Designing an antibody Fv against a Methanoregula response regulator

The site on this Methanoregula response regulator mixes aromatic and aliphatic side chains with amides and charged groups, spread over helices, loops and a strand. The chemical problem is to cover the nonpolar surface while finding new partners for any polar groups that lose their water.

Target sequence: MEDSMISALVVDPDPAMGSYISDICEKTGSFKVHTAESGEAALVWLFTNDVDVIVSGSRMPEMTGVELLRSLREQNLQIPFIFFTEEDSSALKNEAYINDAYGFITRRGTEKKPFLDLMRLMYWAAGYNDRMD

Starting Fv: VH: EVQLQESGPSLVKPSQTLSLTCSVTGDSIFPPAWSWIRKFPGNKLEYMGYIAFDGTTDYHPSLKSRISITRDTSKNQHYLQLSSVTTEDTATYYCANANGYYWGEGTLVTVSA VL: DIVLTQSPATLSVTPGDSVSLSCRASQSVDSSLHWYQQKSHESPRLLIKYASTRLSGIPSRFSGSGSGTDFTLSINSVETEDFGMYFCQQSSSDTFTFGGGTKLEIK

Folding the sequences together gives this model.
Amino acid sequence: MEDSMISALVVDPDPAMGSYISDICEKTGSFKVHTAESGEAALVWLFTNDVDVIVSGSRMPEMTGVELLRSLREQNLQIPFIFFTEEDSSALKNEAYINDAYGFITRRGTEKKPFLDLMRLMYWAAGYNDRMD
Amino acid sequence: EVQLQESGPSLVKPSQTLSLTCSVTGDSIFPPAWSWIRKFPGNKLEYMGYIAFDGTTDYHPSLKSRISITRDTSKNQHYLQLSSVTTEDTATYYCANANGYYWGEGTLVTVSA
Amino acid sequence: DIVLTQSPATLSVTPGDSVSLSCRASQSVDSSLHWYQQKSHESPRLLIKYASTRLSGIPSRFSGSGSGTDFTLSINSVETEDFGMYFCQQSSSDTFTFGGGTKLEIK
């Protein structure tokens, strides 16, 4: 079966943001998106489902985005993991990258460029490489 | 699986720029962040900085005015440039991925007149 | 910068002994403290991340403990391949730093 659709899991505690990211991505015709409202819900869903890429907020109740990432890597799940967050700190970025985050994108409200950068990075992470430079 | 190898000159004169290449073989450049670490005589290790897949860099503040880390993803290579070197930059230089799992063999660079 | 102080600087032991290596941070690093081994003429090798999580392939005789400012790497029944340098490294701050190392050597 040949399928060019990229499967993504979007984790954000704000369901409106999760839906917004999902809608923008799916409008391209290239992505199929599942949303989760917490790190724990994401882990439960990933127990029986595969995705090509994970997009996560950093600040979430109970389990932060970094804690979610660390949990996945401790289980040897090397799914590309991209932070998409309003939080912008060197310490957070450093911690993301030492845990094999694929990327870290800071968004500011509804500015368009971060969402375009996100989709480009998701596309790249799913194996459509060689054009990232 | 992933192998890293440092290359470049082993002897550099004071005031010159030290230039090293890290070549990555095995898989593609994933995980996306690659770092440089050096070990001084006397077993002191110093983290120098990294470059992420998206080109983001972060450098140790003491080196920030003299260091540049760049990459060429088509060649699976990362580069270190350290300008205005002195004898105090004599060290074994390692490239590694940022998670610390894969290290190069290290290359000794001596800075001497 | 966060200073990591390792003690002792040198630890001389006989294979079969159990040992503990100390790393003390100048300020809290929570659990963001990692341990590396470096044998003579080899590259560093990550053993323990986040104070206590042993990496795959690392023998179970290695264990880590601690949080905040005081950390310990324990080796239960030292084997001949364990001799070398041990470094702690923190990732809590904007600037990663290493400890000065402990040399584990044969008595």

All structures and binding effects here are computed predictions, not measurements. Residues are numbered sequentially along each chain, not by an antibody scheme. Each candidate is made from the running best and compared with it.

1. Heavy-chain N99S, in CDR-H3, is predicted to be beneficial. The asparagine lies against target I98 and D100 and hydrogen-bonds to D100. Serine keeps that bond and the I98 contact with less bulk. Elsewhere, heavy-chain A98 meets target Y97, light-chain K49 bonds to the backbone of target I98, and light-chain T53 reaches target E74, while heavy-chain F30 and F53 leave target Y102. The shorter side chain may let the Fv settle differently. This candidate becomes the running best.

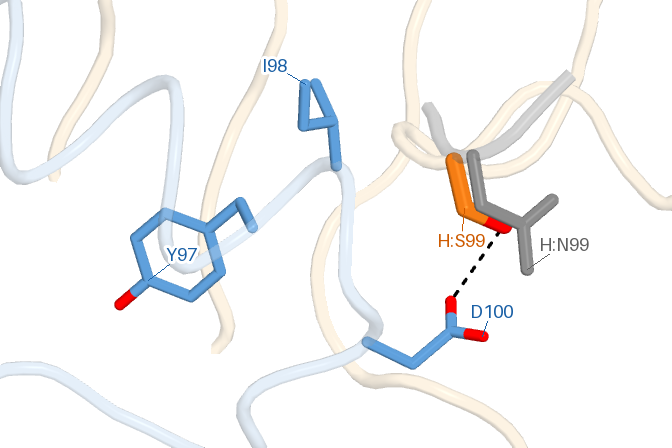
Heavy-chain N99S beside target Y97, I98 and D100, with the old side chain gray, the new one orange and target residues blue. Only one of the repeated predictions is pictured each time, with dashes for its possible hydrogen bonds; the text follows the consensus of the predictions, so the two can differ.

2. Light-chain H34F and K49L together are predicted to be strongly deleterious. H34, in CDR-L1, only grazes target I98, while the framework residue K49 hydrogen-bonds to its backbone. The variant cannot be placed reliably on the target, so its contacts are unknown. Leucine's side chain cannot supply the lysine's bond, a plausible cost, but either mutation could be responsible. Neither is kept.

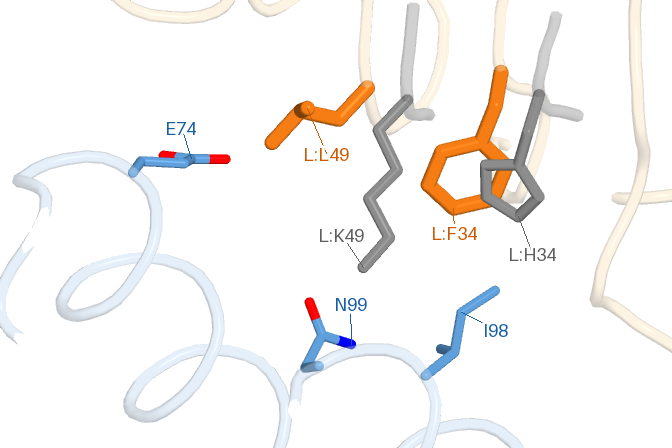
Light-chain K49L and H34F with target E74, I98 and N99.

3. For light-chain S91T, in CDR-L3, the predicted effect is beneficial. Serine scarcely reaches target I98, whereas threonine rests against it. The added methyl group probably covers more of this nonpolar helix residue without sacrificing the hydroxyl. T91 is carried forward.

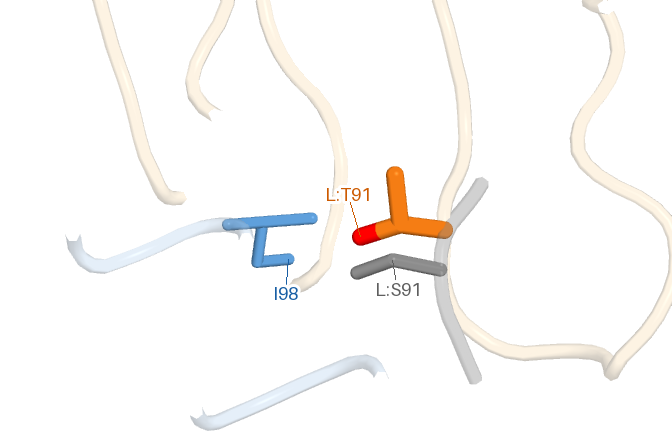
Light-chain S91T next to target I98.

4. Heavy-chain F53P, in CDR-H2, is predicted to be neutral. Phenylalanine contacts target L121 and W124; proline instead sits against target Y97 and Y102. The hydrogen bond from heavy-chain D58 to target N94 also disappears. Proline's ring suits aromatic faces, so the gains may roughly offset the losses. The running best keeps F53.

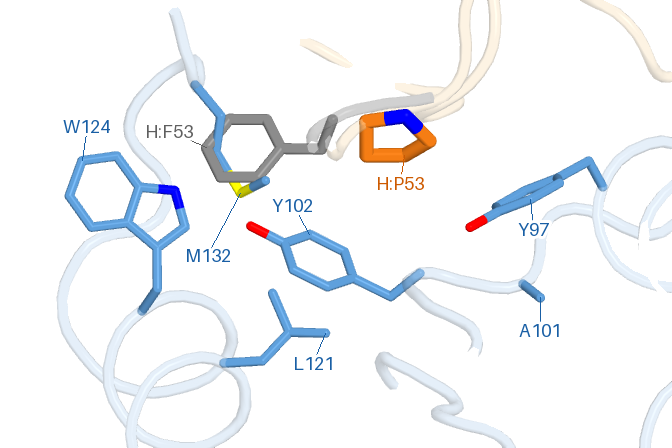
Heavy-chain F53P among target Y97, Y102, L121 and W124.

5. Light-chain S56T, in CDR-L2, makes no appreciable difference to predicted binding. Both side chains merely brush target N76, so an extra methyl group at this rim position seems to have little to cover. S56 stays.

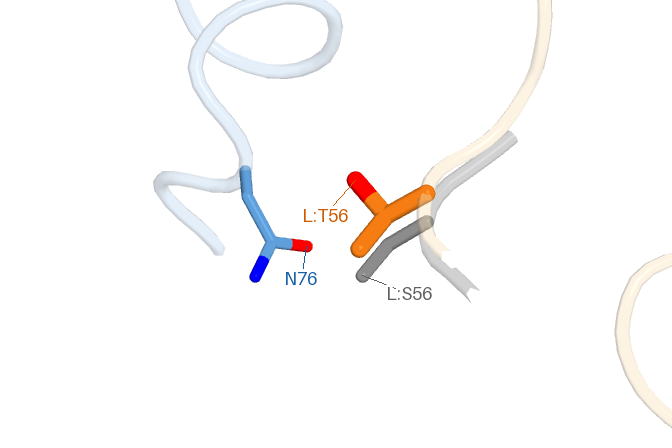
Light-chain S56T near target N76.

6. Combining heavy-chain Y50N and S99L is predicted to be highly deleterious. In the running best, Y50 of CDR-H2 hydrogen-bonds to target N94 and leans on Y97, while heavy-chain S99 touches target I98 and bonds to D100. No dependable bound structure emerges for the variant. Asparagine lacks the tyrosine's ring and reach, and leucine offers no polar partner to a carboxylate, so both mutations are plausible causes. Both are discarded.

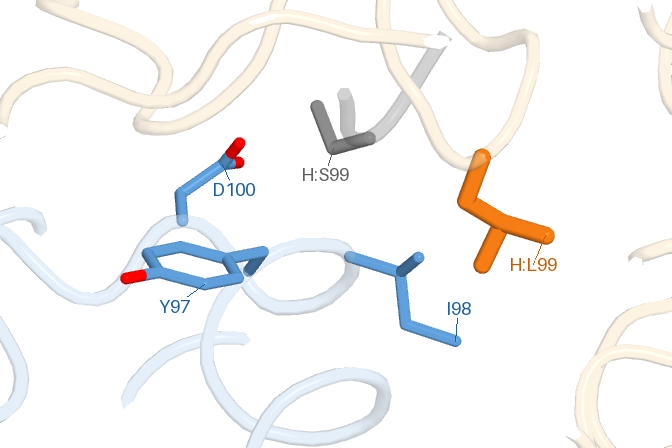
Heavy-chain S99L with target Y97, I98 and D100.

7. Heavy-chain P32V, in CDR-H1, is predicted to be deleterious. Proline nestles against A101 and Y102 in a target loop, whereas valine meets target D100 instead. Trading largely nonpolar neighbors for a charged one probably suits valine poorly, and losing proline's backbone constraint may also matter. P32 is retained.

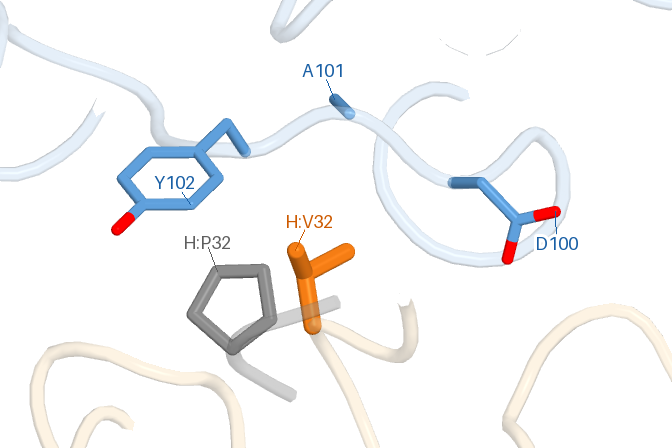
Heavy-chain P32V alongside target D100, A101 and Y102.

8. The prediction for light-chain D30G, in CDR-L1, is neutral. Neither aspartate nor glycine makes a lasting contact with the target, which fits the indifference to removing this charge. The running best is unchanged.

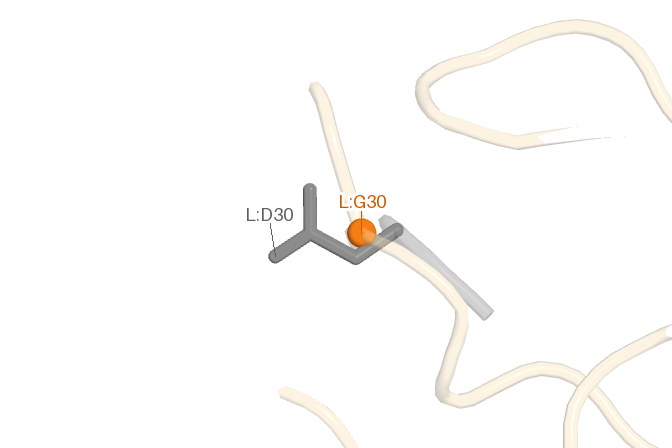
Light-chain D30G, with no target residue close enough to be drawn.

9. Light-chain Y50S, in CDR-L2, is predicted to be strongly deleterious. The tyrosine lies against target R70 and N99 and hydrogen-bonds to target E95 and N99. Serine keeps no persistent contact, and light-chain T53 also loses target E74. Both side chains carry a hydroxyl, so the likely lesson is that the ring matters, providing surface and holding the hydroxyl within reach of its partners. The tyrosine stays.

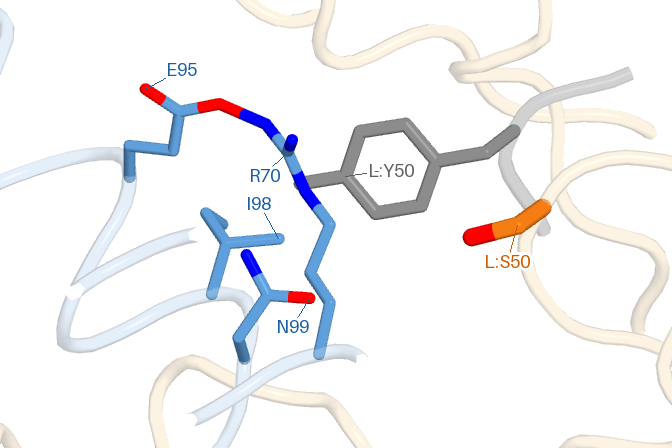
Light-chain Y50S with target R70, E95, I98 and N99.

10. Heavy-chain Y50Q with light-chain F96Y is predicted to be severely deleterious. Both original residues engage the same target helix: the tyrosine bonds to N94 and contacts Y97, and the phenylalanine, in CDR-L3, covers N94 and I98. The variant's placement is too uncertain to read new contacts. Glutamine may be a poor substitute for an aromatic ring, or the hydroxyl added at light-chain 96 may crowd the helix. The pair is dropped.

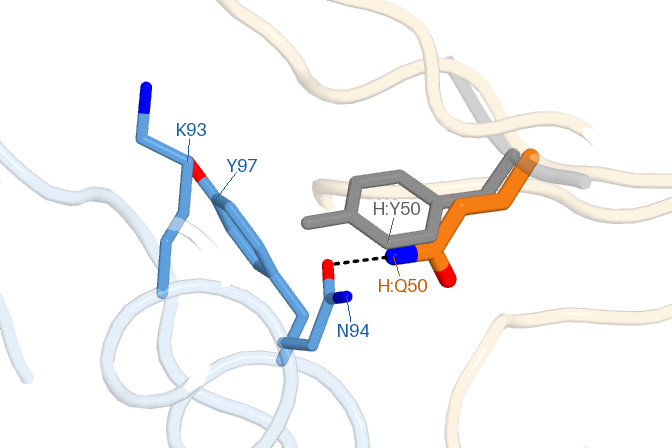
Heavy-chain Y50Q beside target K93, N94 and Y97.

11. Heavy-chain D58Y together with light-chain F96I is predicted to be beneficial. D58, in CDR-H2, hydrogen-bonds to target N94, which the new tyrosine only skims. Isoleucine keeps the phenylalanine's contact with target N94 but gives up I98. These local losses do not explain the gain. Farther away, heavy-chain D54 now bonds to target Y97, heavy-chain T56 lies against that ring, and heavy-chain F30 regains target Y102, although heavy-chain P32 and S99 lose target Y102 and I98, respectively. A shift toward target Y97 may be the benefit, but neither mutation can be credited alone. Both enter the running best.

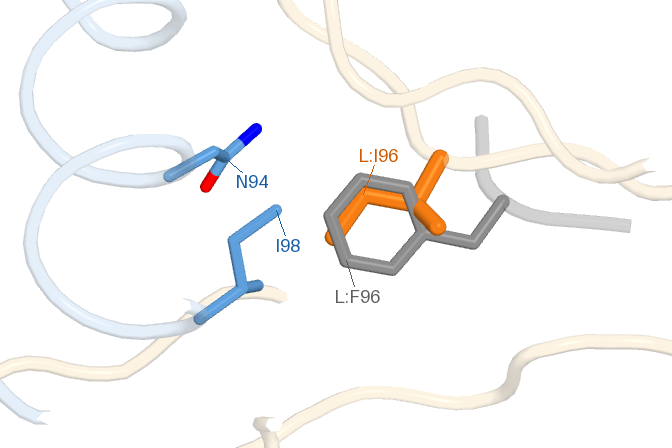
Light-chain F96I with target N94 and I98.

12. For heavy-chain A52Y plus light-chain K49V, the prediction is strongly deleterious. A52, in CDR-H2, sits against target Y97, and light-chain K49 at this stage hydrogen-bonds to target N99. The variant yields no trustworthy complex. Tyrosine may be too large for the alanine's space, and valine's side chain cannot replace the lysine's bond; the two effects cannot be separated. Neither mutation is adopted.

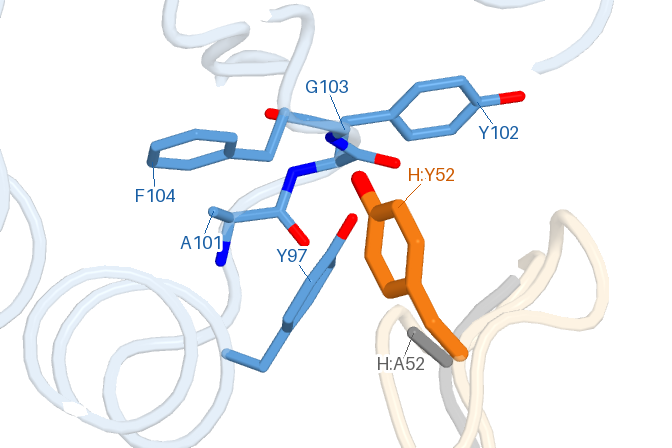
Heavy-chain A52Y, laid onto the earlier design's pose, with target Y97, Y102, G103 and F104.

13. Heavy-chain P31R and F53P are jointly predicted to be beneficial. P31, in CDR-H1, hardly reaches target Y102, whereas arginine lies along it and hydrogen-bonds to the backbone of target W124 and A125. Heavy-chain position 53 exchanges target W124 for Y97 while keeping Y102. Its neighbor D54 gains contact with target Y97 and G103 and bonds to the F104 backbone. In return, heavy-chain F30 and A33 lose target Y102 and Y97, respectively, and heavy-chain S99 loses its bond to target D100. Since F53P alone is neutral in candidate 4, arginine or the pairing probably supplies the gain, though the background has also changed. Both mutations are kept.

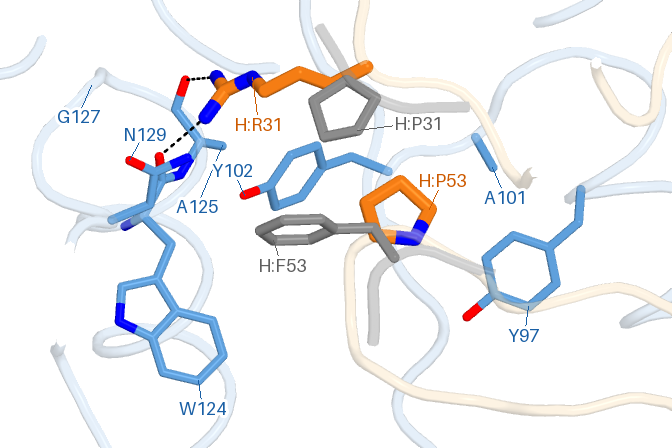
Heavy-chain P31R and F53P among target Y97, Y102, W124 and A125.

14. Heavy-chain A52G and T56N, with light-chain S92G, are predicted to be beneficial. Glycine at heavy-chain 52 gives up most of the alanine's contact with target Y97. Asparagine, in the same loop, keeps the threonine's contact and hydrogen bond with target Y97 and adds a bond to the F104 backbone. In CDR-L3, S92 grazes target A91 and E95, and its replacement grazes only E95. Heavy-chain A33 regains target Y97, while light-chain D94 loses a backbone hydrogen bond with target N94. The amide's reach to the strand is a plausible source of the gain, but no variant isolates it. All three mutations are carried forward.

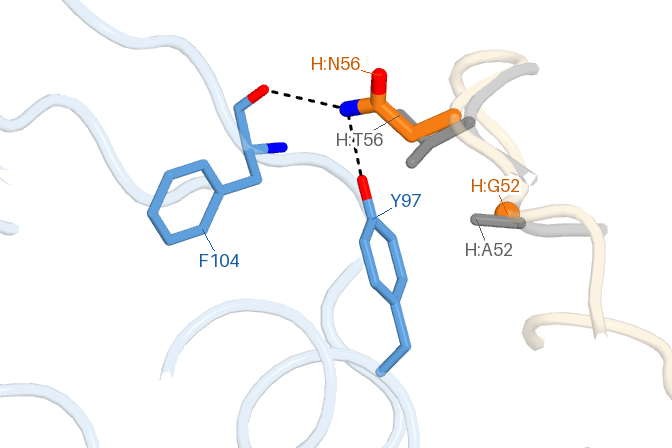
Heavy-chain T56N and A52G beside target Y97 and F104.

Candidate 14 is the overall best, with a confidently modelled interface and far better predicted binding than the start. It carries heavy-chain P31R, A52G, F53P, T56N, D58Y and N99S, and light-chain S91T, S92G and F96I.

Final Fv: VH: EVQLQESGPSLVKPSQTLSLTCSVTGDSIFRPAWSWIRKFPGNKLEYMGYIGPDGNTYYHPSLKSRISITRDTSKNQHYLQLSSVTTEDTATYYCANASGYYWGEGTLVTVSA VL: DIVLTQSPATLSVTPGDSVSLSCRASQSVDSSLHWYQQKSHESPRLLIKYASTRLSGIPSRFSGSGSGTDFTLSINSVETEDFGMYFCQQTGSDTITFGGGTKLEIK

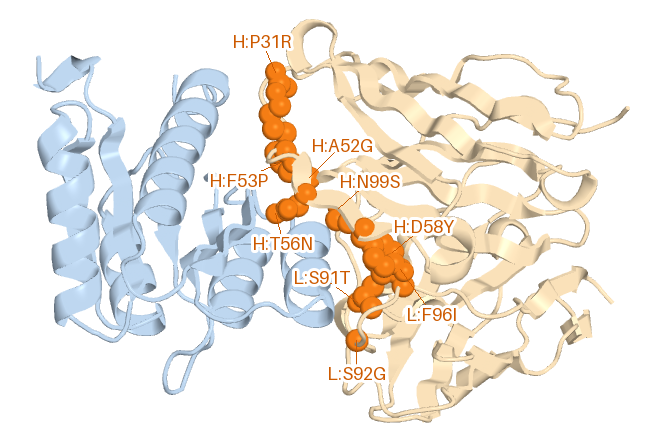
The final complex, with the target pale blue, the binder pale orange and side chains that differ from the start as orange spheres.

The predictions favor a binder that surrounds target Y97 and pairs with the nearby backbone. Compact or polar residues do this in the heavy chain: A33 and P53 contact Y97, while D54 and N56 hydrogen-bond to both it and the backbone of target F104. The long heavy-chain R31 ends up against target Y102 and Y128. Along the helix, tyrosines combine surface with hydrogen bonding, heavy-chain Y50 at target K93, N94 and Y97, and light-chain Y50 at target E95 and N99. The branched light-chain T91 and I96 cover target I98 and N94, respectively.

The predictions disfavor shortening light-chain Y50 to serine or replacing heavy-chain P32 with valine. With less certainty, because the evidence comes from paired mutations, they also argue against removing the heavy-chain Y50 ring, making light-chain K49 nonpolar, or placing bulky side chains at heavy-chain 52 and 99. The peripheral changes at light-chain 30 and 56 offer no predicted gain.